The target is a cell division protein from Nitriliruptor sp. that contains an FtsQ/DivIB C-terminal domain, and the binder is a 78-residue minibinder.

Target sequence: MRLGLRAASDRVEELPLVREASARRIDPLTVLVEVEERRPELVVAGGGELRYLDRDGVVIDDVGPGGEPPSAWPVIELASDPPALGERVDDDDALANAHAVWRGLSGPLRAETVRYRAAGPDELTLELASGVEVRFGRAERVDEKVRALGAVLEDIGDTPVEKIDVRAPSAPVVVGR

Starting design: MRRLRIPDSVFELSSTGDSRKYRITLEFKPETDVESIVRLMVETFKELFSLLDALGLRYGDDEEEFAKLFREYVERRR

Folding the sequences together gives this model.
Amino acid sequence: MRLGLRAASDRVEELPLVREASARRIDPLTVLVEVEERRPELVVAGGGELRYLDRDGVVIDDVGPGGEPPSAWPVIELASDPPALGERVDDDDALANAHAVWRGLSGPLRAETVRYRAAGPDELTLELASGVEVRFGRAERVDEKVRALGAVLEDIGDTPVEKIDVRAPSAPVVVGR
Amino acid sequence: MRRLRIPDSVFELSSTGDSRKYRITLEFKPETDVESIVRLMVETFKELFSLLDALGLRYGDDEEEFAKLFREYVERRR
Repeated sequence: MRLGLRAASDRVEELPLVREASARRIDPLTVLVEVEERRPELVVAGGGELRYLDRDGVVIDDVGPGGEPPSAWPVIELASDPPALGERVDDDDALANAHAVWRGLSGPLRAETVRYRAAGPDELTLELASGVEVRFGRAERVDEKVRALGAVLEDIGDTPVEKIDVRAPSAPVVVGR
Repeated sequence: MRRLRIPDSVFELSSTGDSRKYRITLEFKPETDVESIVRLMVETFKELFSLLDALGLRYGDDEEEFAKLFREYVERRR
């Protein structure tokens, strides 16, 4: 790989929508460029702003003042403004915590979770499509918390439940309606 | 108003359920410096992303339809 073309692909990778770029010369007059696009996985809401977030924790685009996010993407609610385009979740401790939990959820739990209320770096509540609220807390022992949540949800079945608290995964708390 | 111009070269799109990949060949004169190559590459992808917005294709979930519509659009511009 030639240094000049690596510099070129590095500059393309600075575009918020670009996950990865490469460039190579295939003949004296021709450069082949390959680009992988970032895709939205969540919407971050805060300070009256809505922004798309990808799986790597990059803010890739605005939803826009009059826009509505597609309903298929869950929302992370922040108490503060979301990071700017091209910035990462690492810039906001509450957002970083919520994103880490989202990454750690099983497929079924991720699909069931419609809202991540990120009140602070230790204060994360999941809102499930059923209306159940889950106190998840910090992104620590995430595998254990996910297993505990799954076990509780299976155990309660159709029983009306208001809240599940998995902050202590060895002793989850269930609050009935 | 500036129209998007796709270079005369092989242009391929591929996608998986997780991502879209774009493959574009760009031609340069032998004396073209590195900074000019960087500029053209960056501008090409900015224009591509603007085109996808204009066509309503950037966040759609039907990748086969996306590739078909994009290819038809490029072909109609001569």

The starting design lays its third strand along a target strand, with backbone hydrogen bonds running from binder Arg20 to Phe28 and from target Glu37 to Leu29. Its first helix covers target Ala8, Arg11, Val12 and Leu15, and the loop after that helix reaches target Leu17, Arg39 and Asp61. All structures and binding changes here are computed, reflecting how a model judges each interface, and none is measured. Each variant is compared with its parent, the best design so far.

Problem: Binder Arg20 pairs its backbone with target Glu37 and lies near the like-charged target Arg39. Binder Arg58 rests on target Leu17 and forms a salt bridge with target Asp61. What does R20A/R58H do?

Solution: Predicted affinity falls sharply, and the starting design remains the parent. The variant cannot be placed reliably on the target, so there are no new contacts to read, and neither mutation can be singled out.

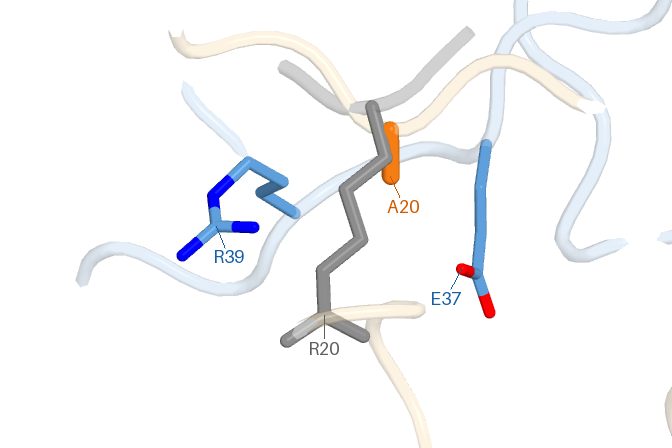
R20A beside target Glu37 and Arg39, with the old side chain gray, the new one orange and target residues blue. Only one of the repeated predictions is pictured each time, with dashes for its possible hydrogen bonds; the description keeps to bonds found in a majority of the models.

Problem: Binder Met41, in the first helix, packs against target Ala8, Val12 and Val33, while the backbone of binder Gly60 hydrogen-bonds to target Arg39. How does M41A/G60M fare?

Solution: The pair is predicted to strengthen binding and becomes the parent. Ala41 only grazes target Val12 and Val33, and Met60 only grazes target Arg39. Binder Val38 gains target Ala7, while binder Phe49 loses target Glu37. A smaller residue at 41 may let the helix settle better, though the two mutations are not separated.

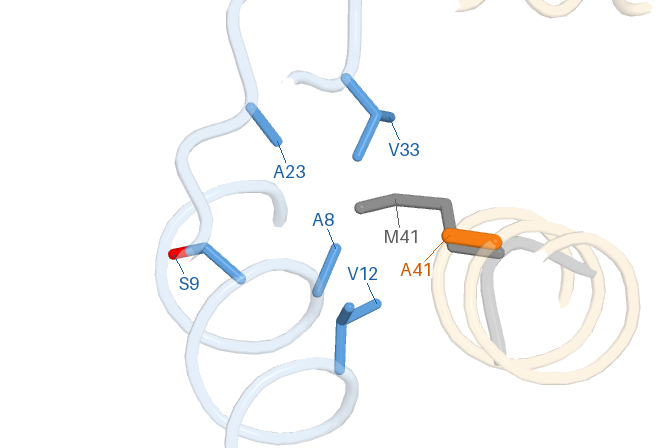
M41A with target Ala8, Val12 and Val33.

Problem: In this parent, binder Glu35 forms a salt bridge with target Arg11. What happens with E35L?

Solution: Predicted affinity holds steady, and the parent stays. Leu35 finds no lasting partner, and binder Phe49 regains target Glu37. The salt bridge seems dispensable, perhaps because water competes for both charges.

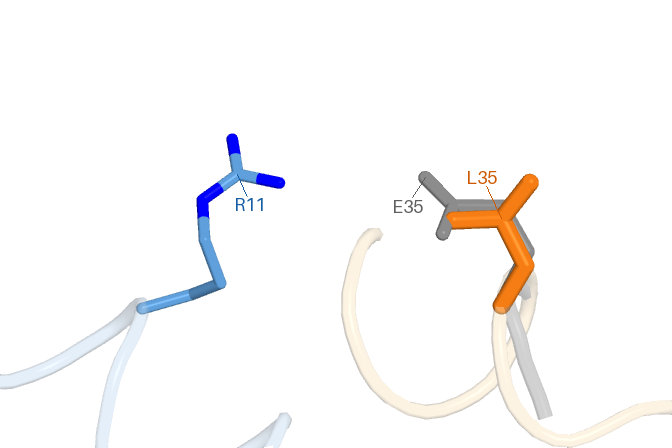
E35L near target Arg11.

Problem: Binder Lys46 lies against target Leu15, and binder Asp61 just brushes target Arg39. What follows from K46A/D61Y?

Solution: The modelled interaction is about as strong as before, so neither mutation is kept. Ala46 nearly loses target Leu15, while Tyr61 packs on target Arg39. Either both contacts matter little or the loss and gain cancel.

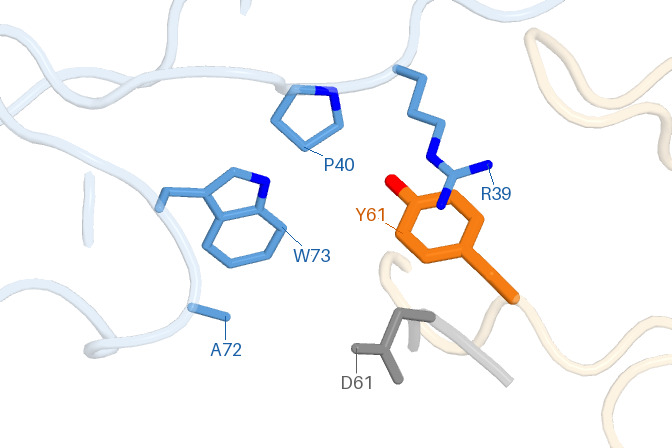
D61Y with target Arg39, Pro40 and Trp73.

Problem: Binder Phe45 sits on a hydrophobic patch formed by target Val12, Val33 and Val35. What is the effect of F45V?

Solution: This mutation is predicted to stabilize the complex and is carried forward. Val45 keeps target Val12 and Val35 and trades Val33 for Leu15, and binder Phe49 packs on target Glu37 again. A compact hydrophobic side chain probably fits between the helix and this patch more easily than an aromatic ring.

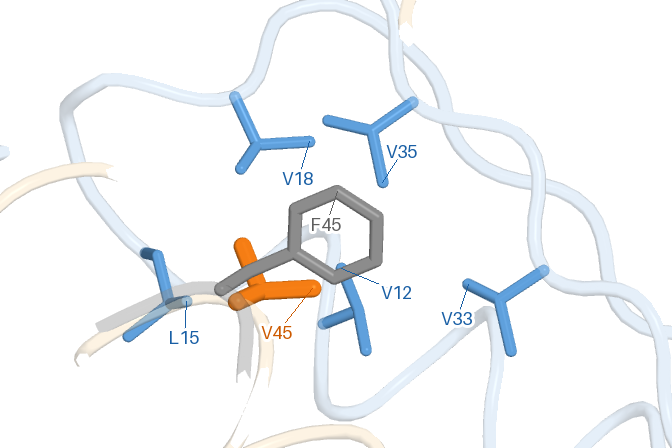
F45V among target Val12, Leu15, Val33 and Val35.

Problem: Binder Thr25 lightly touches target Thr30, Val31 and Leu32, whereas binder Ile6, Asp53 and Leu69 have no consistent target contact. What does I6K/T25I/D53E/L69R do?

Solution: There is no real change in predicted binding, and the parent stands. Ile25 makes the same faint contacts and the other three still make none, which probably explains the indifference.

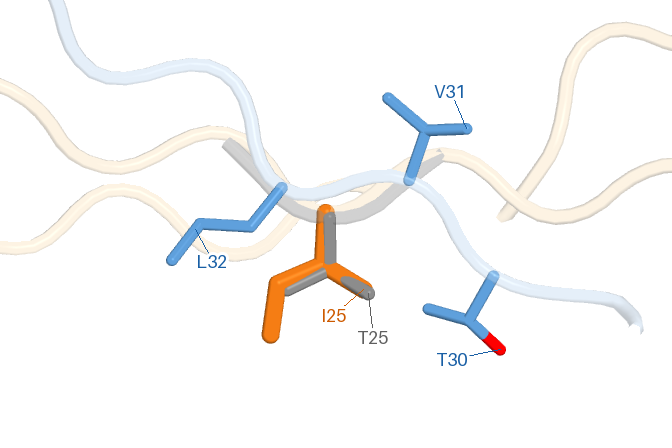
T25I beside target Thr30, Val31 and Leu32.

Problem: Binder Leu52, in the first helix, has no steady partner on the target. How does L52E fare?

Solution: Predicted affinity stays level, and the mutation is dropped. Glu52 comes near the like-charged target Glu37. That glutamate loses its contacts with binder Tyr22 but gains packing and a salt bridge with binder Arg20, an exchange that may roughly balance.

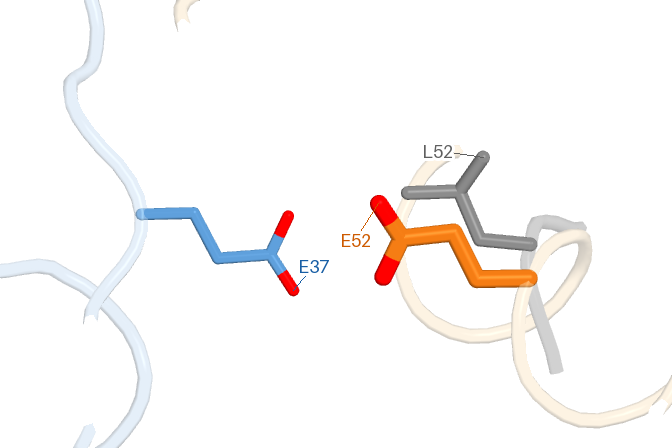
L52E near target Glu37.

Problem: Binder Tyr22 pairs its backbone with target Val35 and both hydrogen-bonds to and packs on target Glu37. Binder Arg58 contacts target Leu17 and Asp61, binder Glu27 skims target Leu29 and Thr30, and binder Thr16 makes no regular contact. What comes of T16M/Y22W/E27R/R58L?

Solution: The modelled interaction gets stronger, and all four mutations enter the parent. Trp22 retains the tyrosine's contacts, Arg27 still skims the same residues, and Met16 stays clear. Leu58 gives up the salt bridge but keeps target Leu17, which binder Tyr59 now joins. Binder Arg20 gains packing and a salt bridge with target Glu37. Better cover of target Leu17 and the new charge pair are plausible reasons, but no one mutation can take the credit.

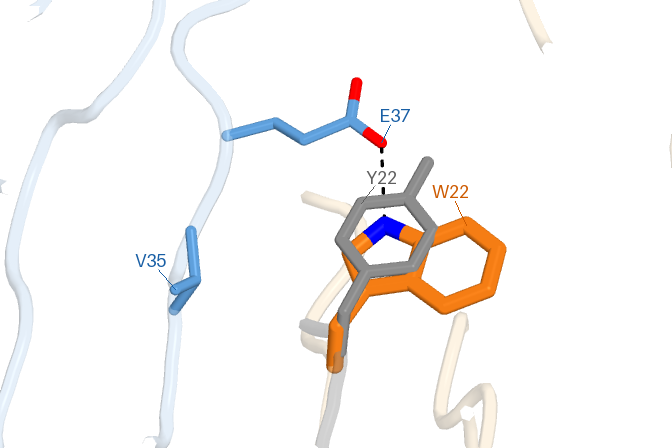
Y22W with target Val35 and Glu37.

Problem: Binder Asp18 now has a backbone hydrogen bond with target Arg39, and binder Leu26 pairs its backbone with target Val31. What does D18L/L26G do?

Solution: The predicted stability of the complex hardly moves, so the parent is retained. Leu18 loses contact, but Gly26 preserves the strand pairing, which needs no side chain. Binder Thr25, Arg27 and Phe28 add contacts with target Thr30, Leu29 and Arg25 respectively, possibly offsetting any loss.

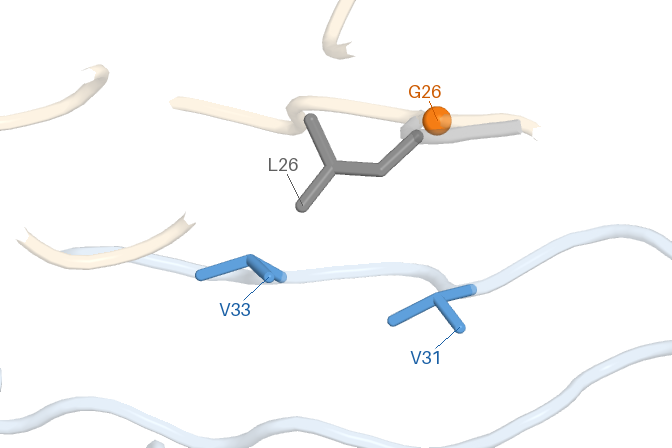
L26G beside target Val31 and Val33.

Problem: Binder Val38 packs against target Ala7, Ala8 and Arg11, and binder Ala41 sits just off target Ala8, Val12 and Val33. Binder Asp61 grazes target Arg39 and Trp73, while binder Glu63 has no steady contact. What happens with V38I/A41E/D61E/E63D?

Solution: The variant is predicted to destabilize the complex severely and is discarded. No dependable binding arrangement emerges. Glu41 is a natural suspect, since it would push a charge into a hydrophobic site, and Ile38 could crowd the target helix, but neither is tested alone.

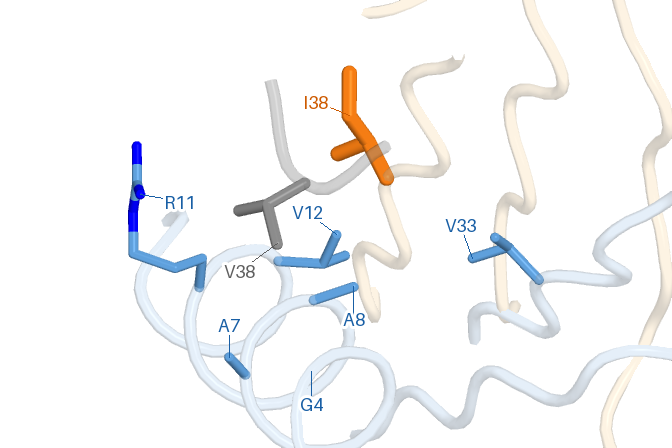
V38I with target Ala7, Ala8 and Arg11, the variant laid onto the parent's pose.

Problem: Binder Arg20 now holds target Glu37 through backbone pairing, packing and a salt bridge. What is the effect of R20Y?

Solution: Predicted affinity falls, and arginine stays. Tyr20 keeps the backbone bond and packs on target Glu37 and Arg39, but cannot form the salt bridge. The added packing apparently does not replace a positive charge here.

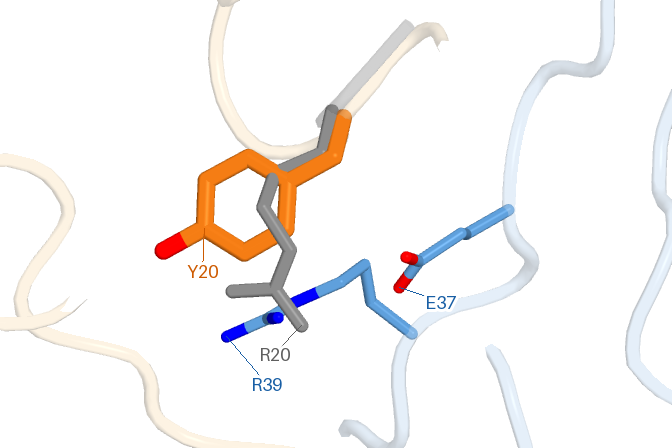
R20Y with target Glu37 and Arg39.

Problem: At the other end of the strand, binder Phe28 pairs its backbone with target Leu29 and leans on target Val31. How does F28E fare?

Solution: Binding is predicted to be much the same, and the parent is unchanged. Glu28 keeps the backbone bond, packs on target Leu29 and forms a salt bridge with target Arg25, while binder Leu26 gains target Val33. These contacts may make up for the missing ring.

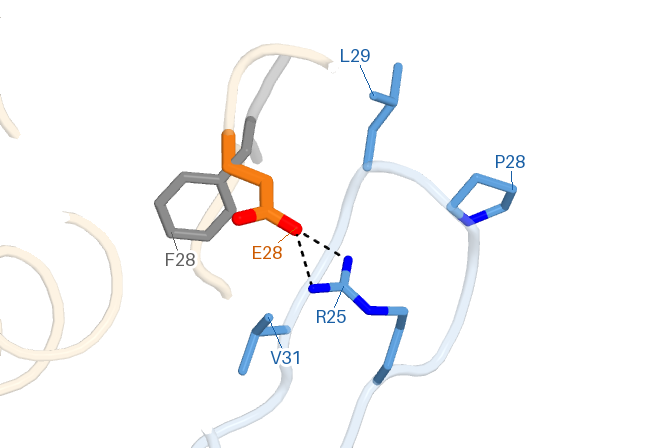
F28E among target Arg25, Leu29 and Val31.

Problem: Binder Ser19 and Lys21 both pack on target Glu36, with the serine also hydrogen-bonding to it. Binder Ile24 pairs its backbone with target Val33, and binder Arg27 brushes target Leu29 and Thr30. What does S19D/K21L/I24E/R27K do?

Solution: The set is predicted to diminish binding and is not kept. Asp19 forms salt bridges with target Arg19 and Arg55, but sits near the like-charged target Glu36, where Leu21 packs without offering a positive charge. Glu24 keeps the backbone bond, Lys27 packs on target Thr30, and binder Trp22 no longer packs on target Glu37. Extra negative charge along this partly acidic target strand may be the cost, though the four effects cannot be separated.

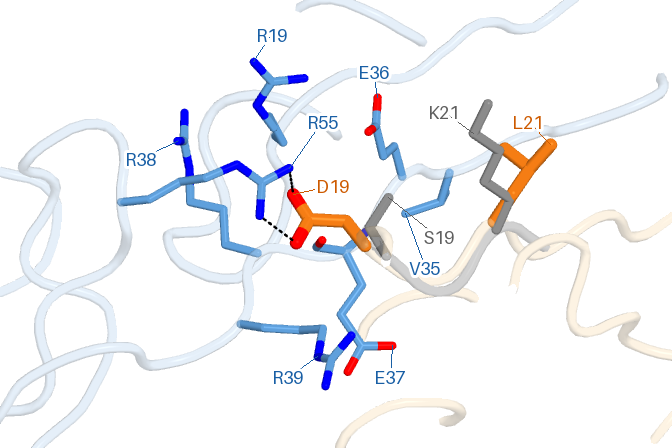
S19D and K21L with target Arg19, Glu36 and Arg55.

Problem: Binder Asp61 is only just in reach of target Arg39 and Trp73. What follows from D61Q?

Solution: The modelled interaction neither gains nor loses, so aspartate remains. Gln61 packs on target Trp73, but added contact at this edge seems to count for little, as with Tyr61 earlier.

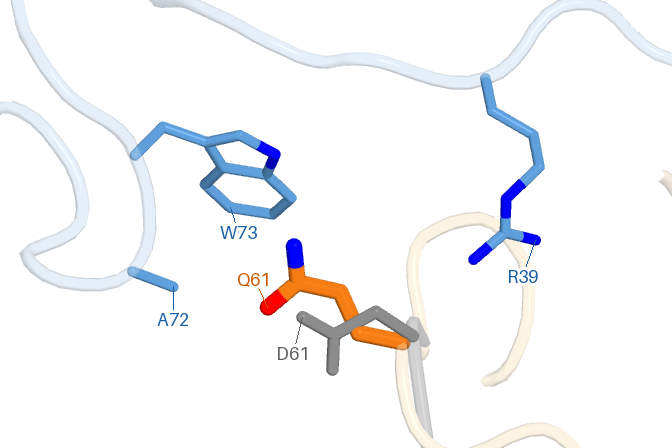
D61Q near target Arg39 and Trp73.

Problem: Binder Phe49 packs against target Leu17, Val18 and Glu37. What happens with F49L?

Solution: Predicted affinity is essentially unchanged, and the parent keeps phenylalanine. Leu49 loses target Val18 but holds the other two, suggesting that an aliphatic side chain serves about as well as a ring.

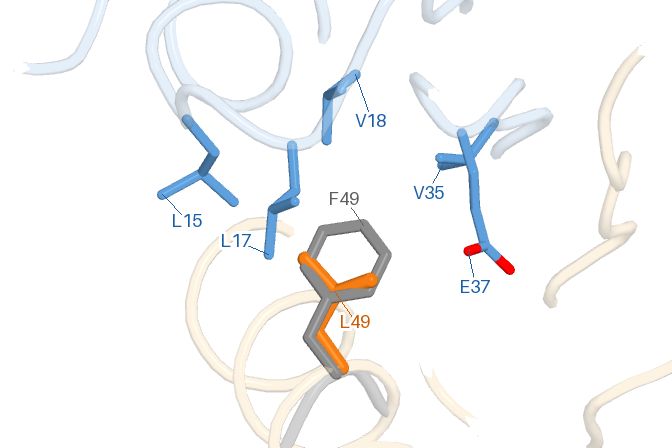
F49L with target Leu17, Val18 and Glu37.

Problem: Binder Arg27 makes slight contact with target Leu29 and Thr30, as binder Leu52 now does with target Glu37. How does R27V/L52A fare?

Solution: The pair is predicted to weaken binding, and the parent stays. Val27 makes the same slight contacts, Ala52 loses touch, and binder Lys21 shifts from target Glu36 to Glu34. These small changes do not clearly explain the result.

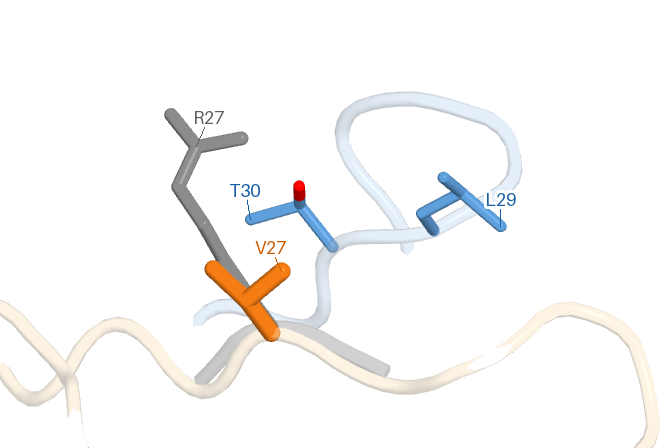
R27V beside target Leu29 and Thr30.

Problem: Binder Arg20 has its salt bridge and other contacts with target Glu37, which binder Leu52 grazes. Binder Arg27 skims target Leu29 and Thr30, and binder Glu63 has no lasting partner. What does R20Y/R27M/L52V/E63A do?

Solution: The modelled interaction gets much weaker, and the variant is dropped. Tyr20 keeps its backbone bond and packing but lacks the salt bridge, Met27 remains marginal, and Val52 and Ala63 make no steady contact. Binder Tyr59 gains target Ile60, and binder Met60 gains a backbone hydrogen bond with target Arg39. R20Y alone lowers predicted affinity, so it probably contributes, but the contacts do not explain the further drop.

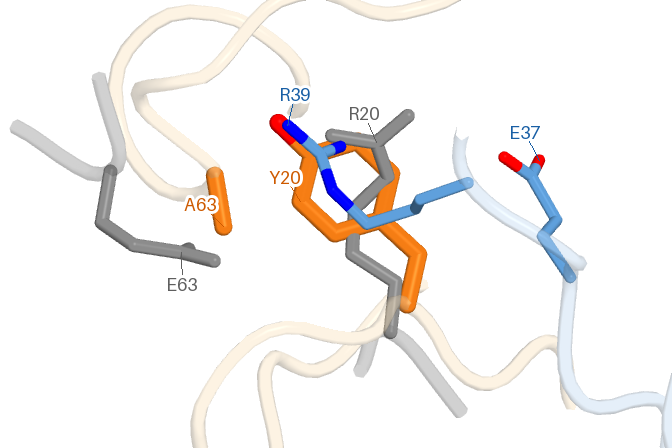
R20Y and E63A with target Glu37 and Arg39.

The best design overall carries T16M/Y22W/E27R/M41A/F45V/R58L/G60M. Its predicted binding is far stronger than that of the starting design, and its interface is modelled with confidence.

Final design: MRRLRIPDSVFELSSMGDSRKWRITLRFKPETDVESIVRLAVETVKELFSLLDALGLLYMDDEEEFAKLFREYVERRR

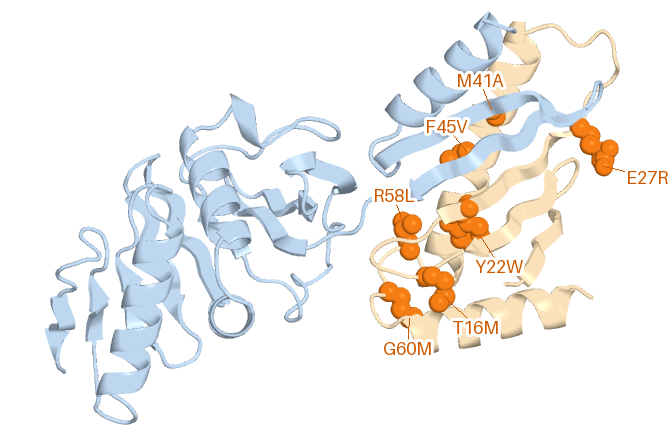
The whole final complex, with the target pale blue, the binder pale orange and the side chains that differ from the start as orange spheres.

The predictions favor a binder that pairs a strand with the target from Leu29 to Glu37, through the backbone of binder positions 20, 22, 24, 26 and 28. At target Glu37 they favor arginine at binder position 20, with an aromatic hydrogen-bond donor alongside at 22. The best design also meets target Glu36 and Glu34 with binder Ser19, Lys21 and Arg23.

Over target Ala8, Val12, Leu15 and Val35, the predictions favor compact nonpolar side chains on the binder helix. The evidence is clearest for valine at 45, while alanine at 41 arrives only alongside another mutation. Target Leu17 is covered by phenylalanine or leucine at binder position 49, together with binder Leu58 and Tyr59. Binder positions 28, 35 and 61 tolerate quite different side chains with little predicted effect.

The predictions argue against a bulky ring at binder position 45 and against trading binder Arg20 for tyrosine. Less certainly, because the mutations come in groups, they warn against a charge at 41, added acidic residues along the binder strand, and changing binder Arg27 and Leu52 together.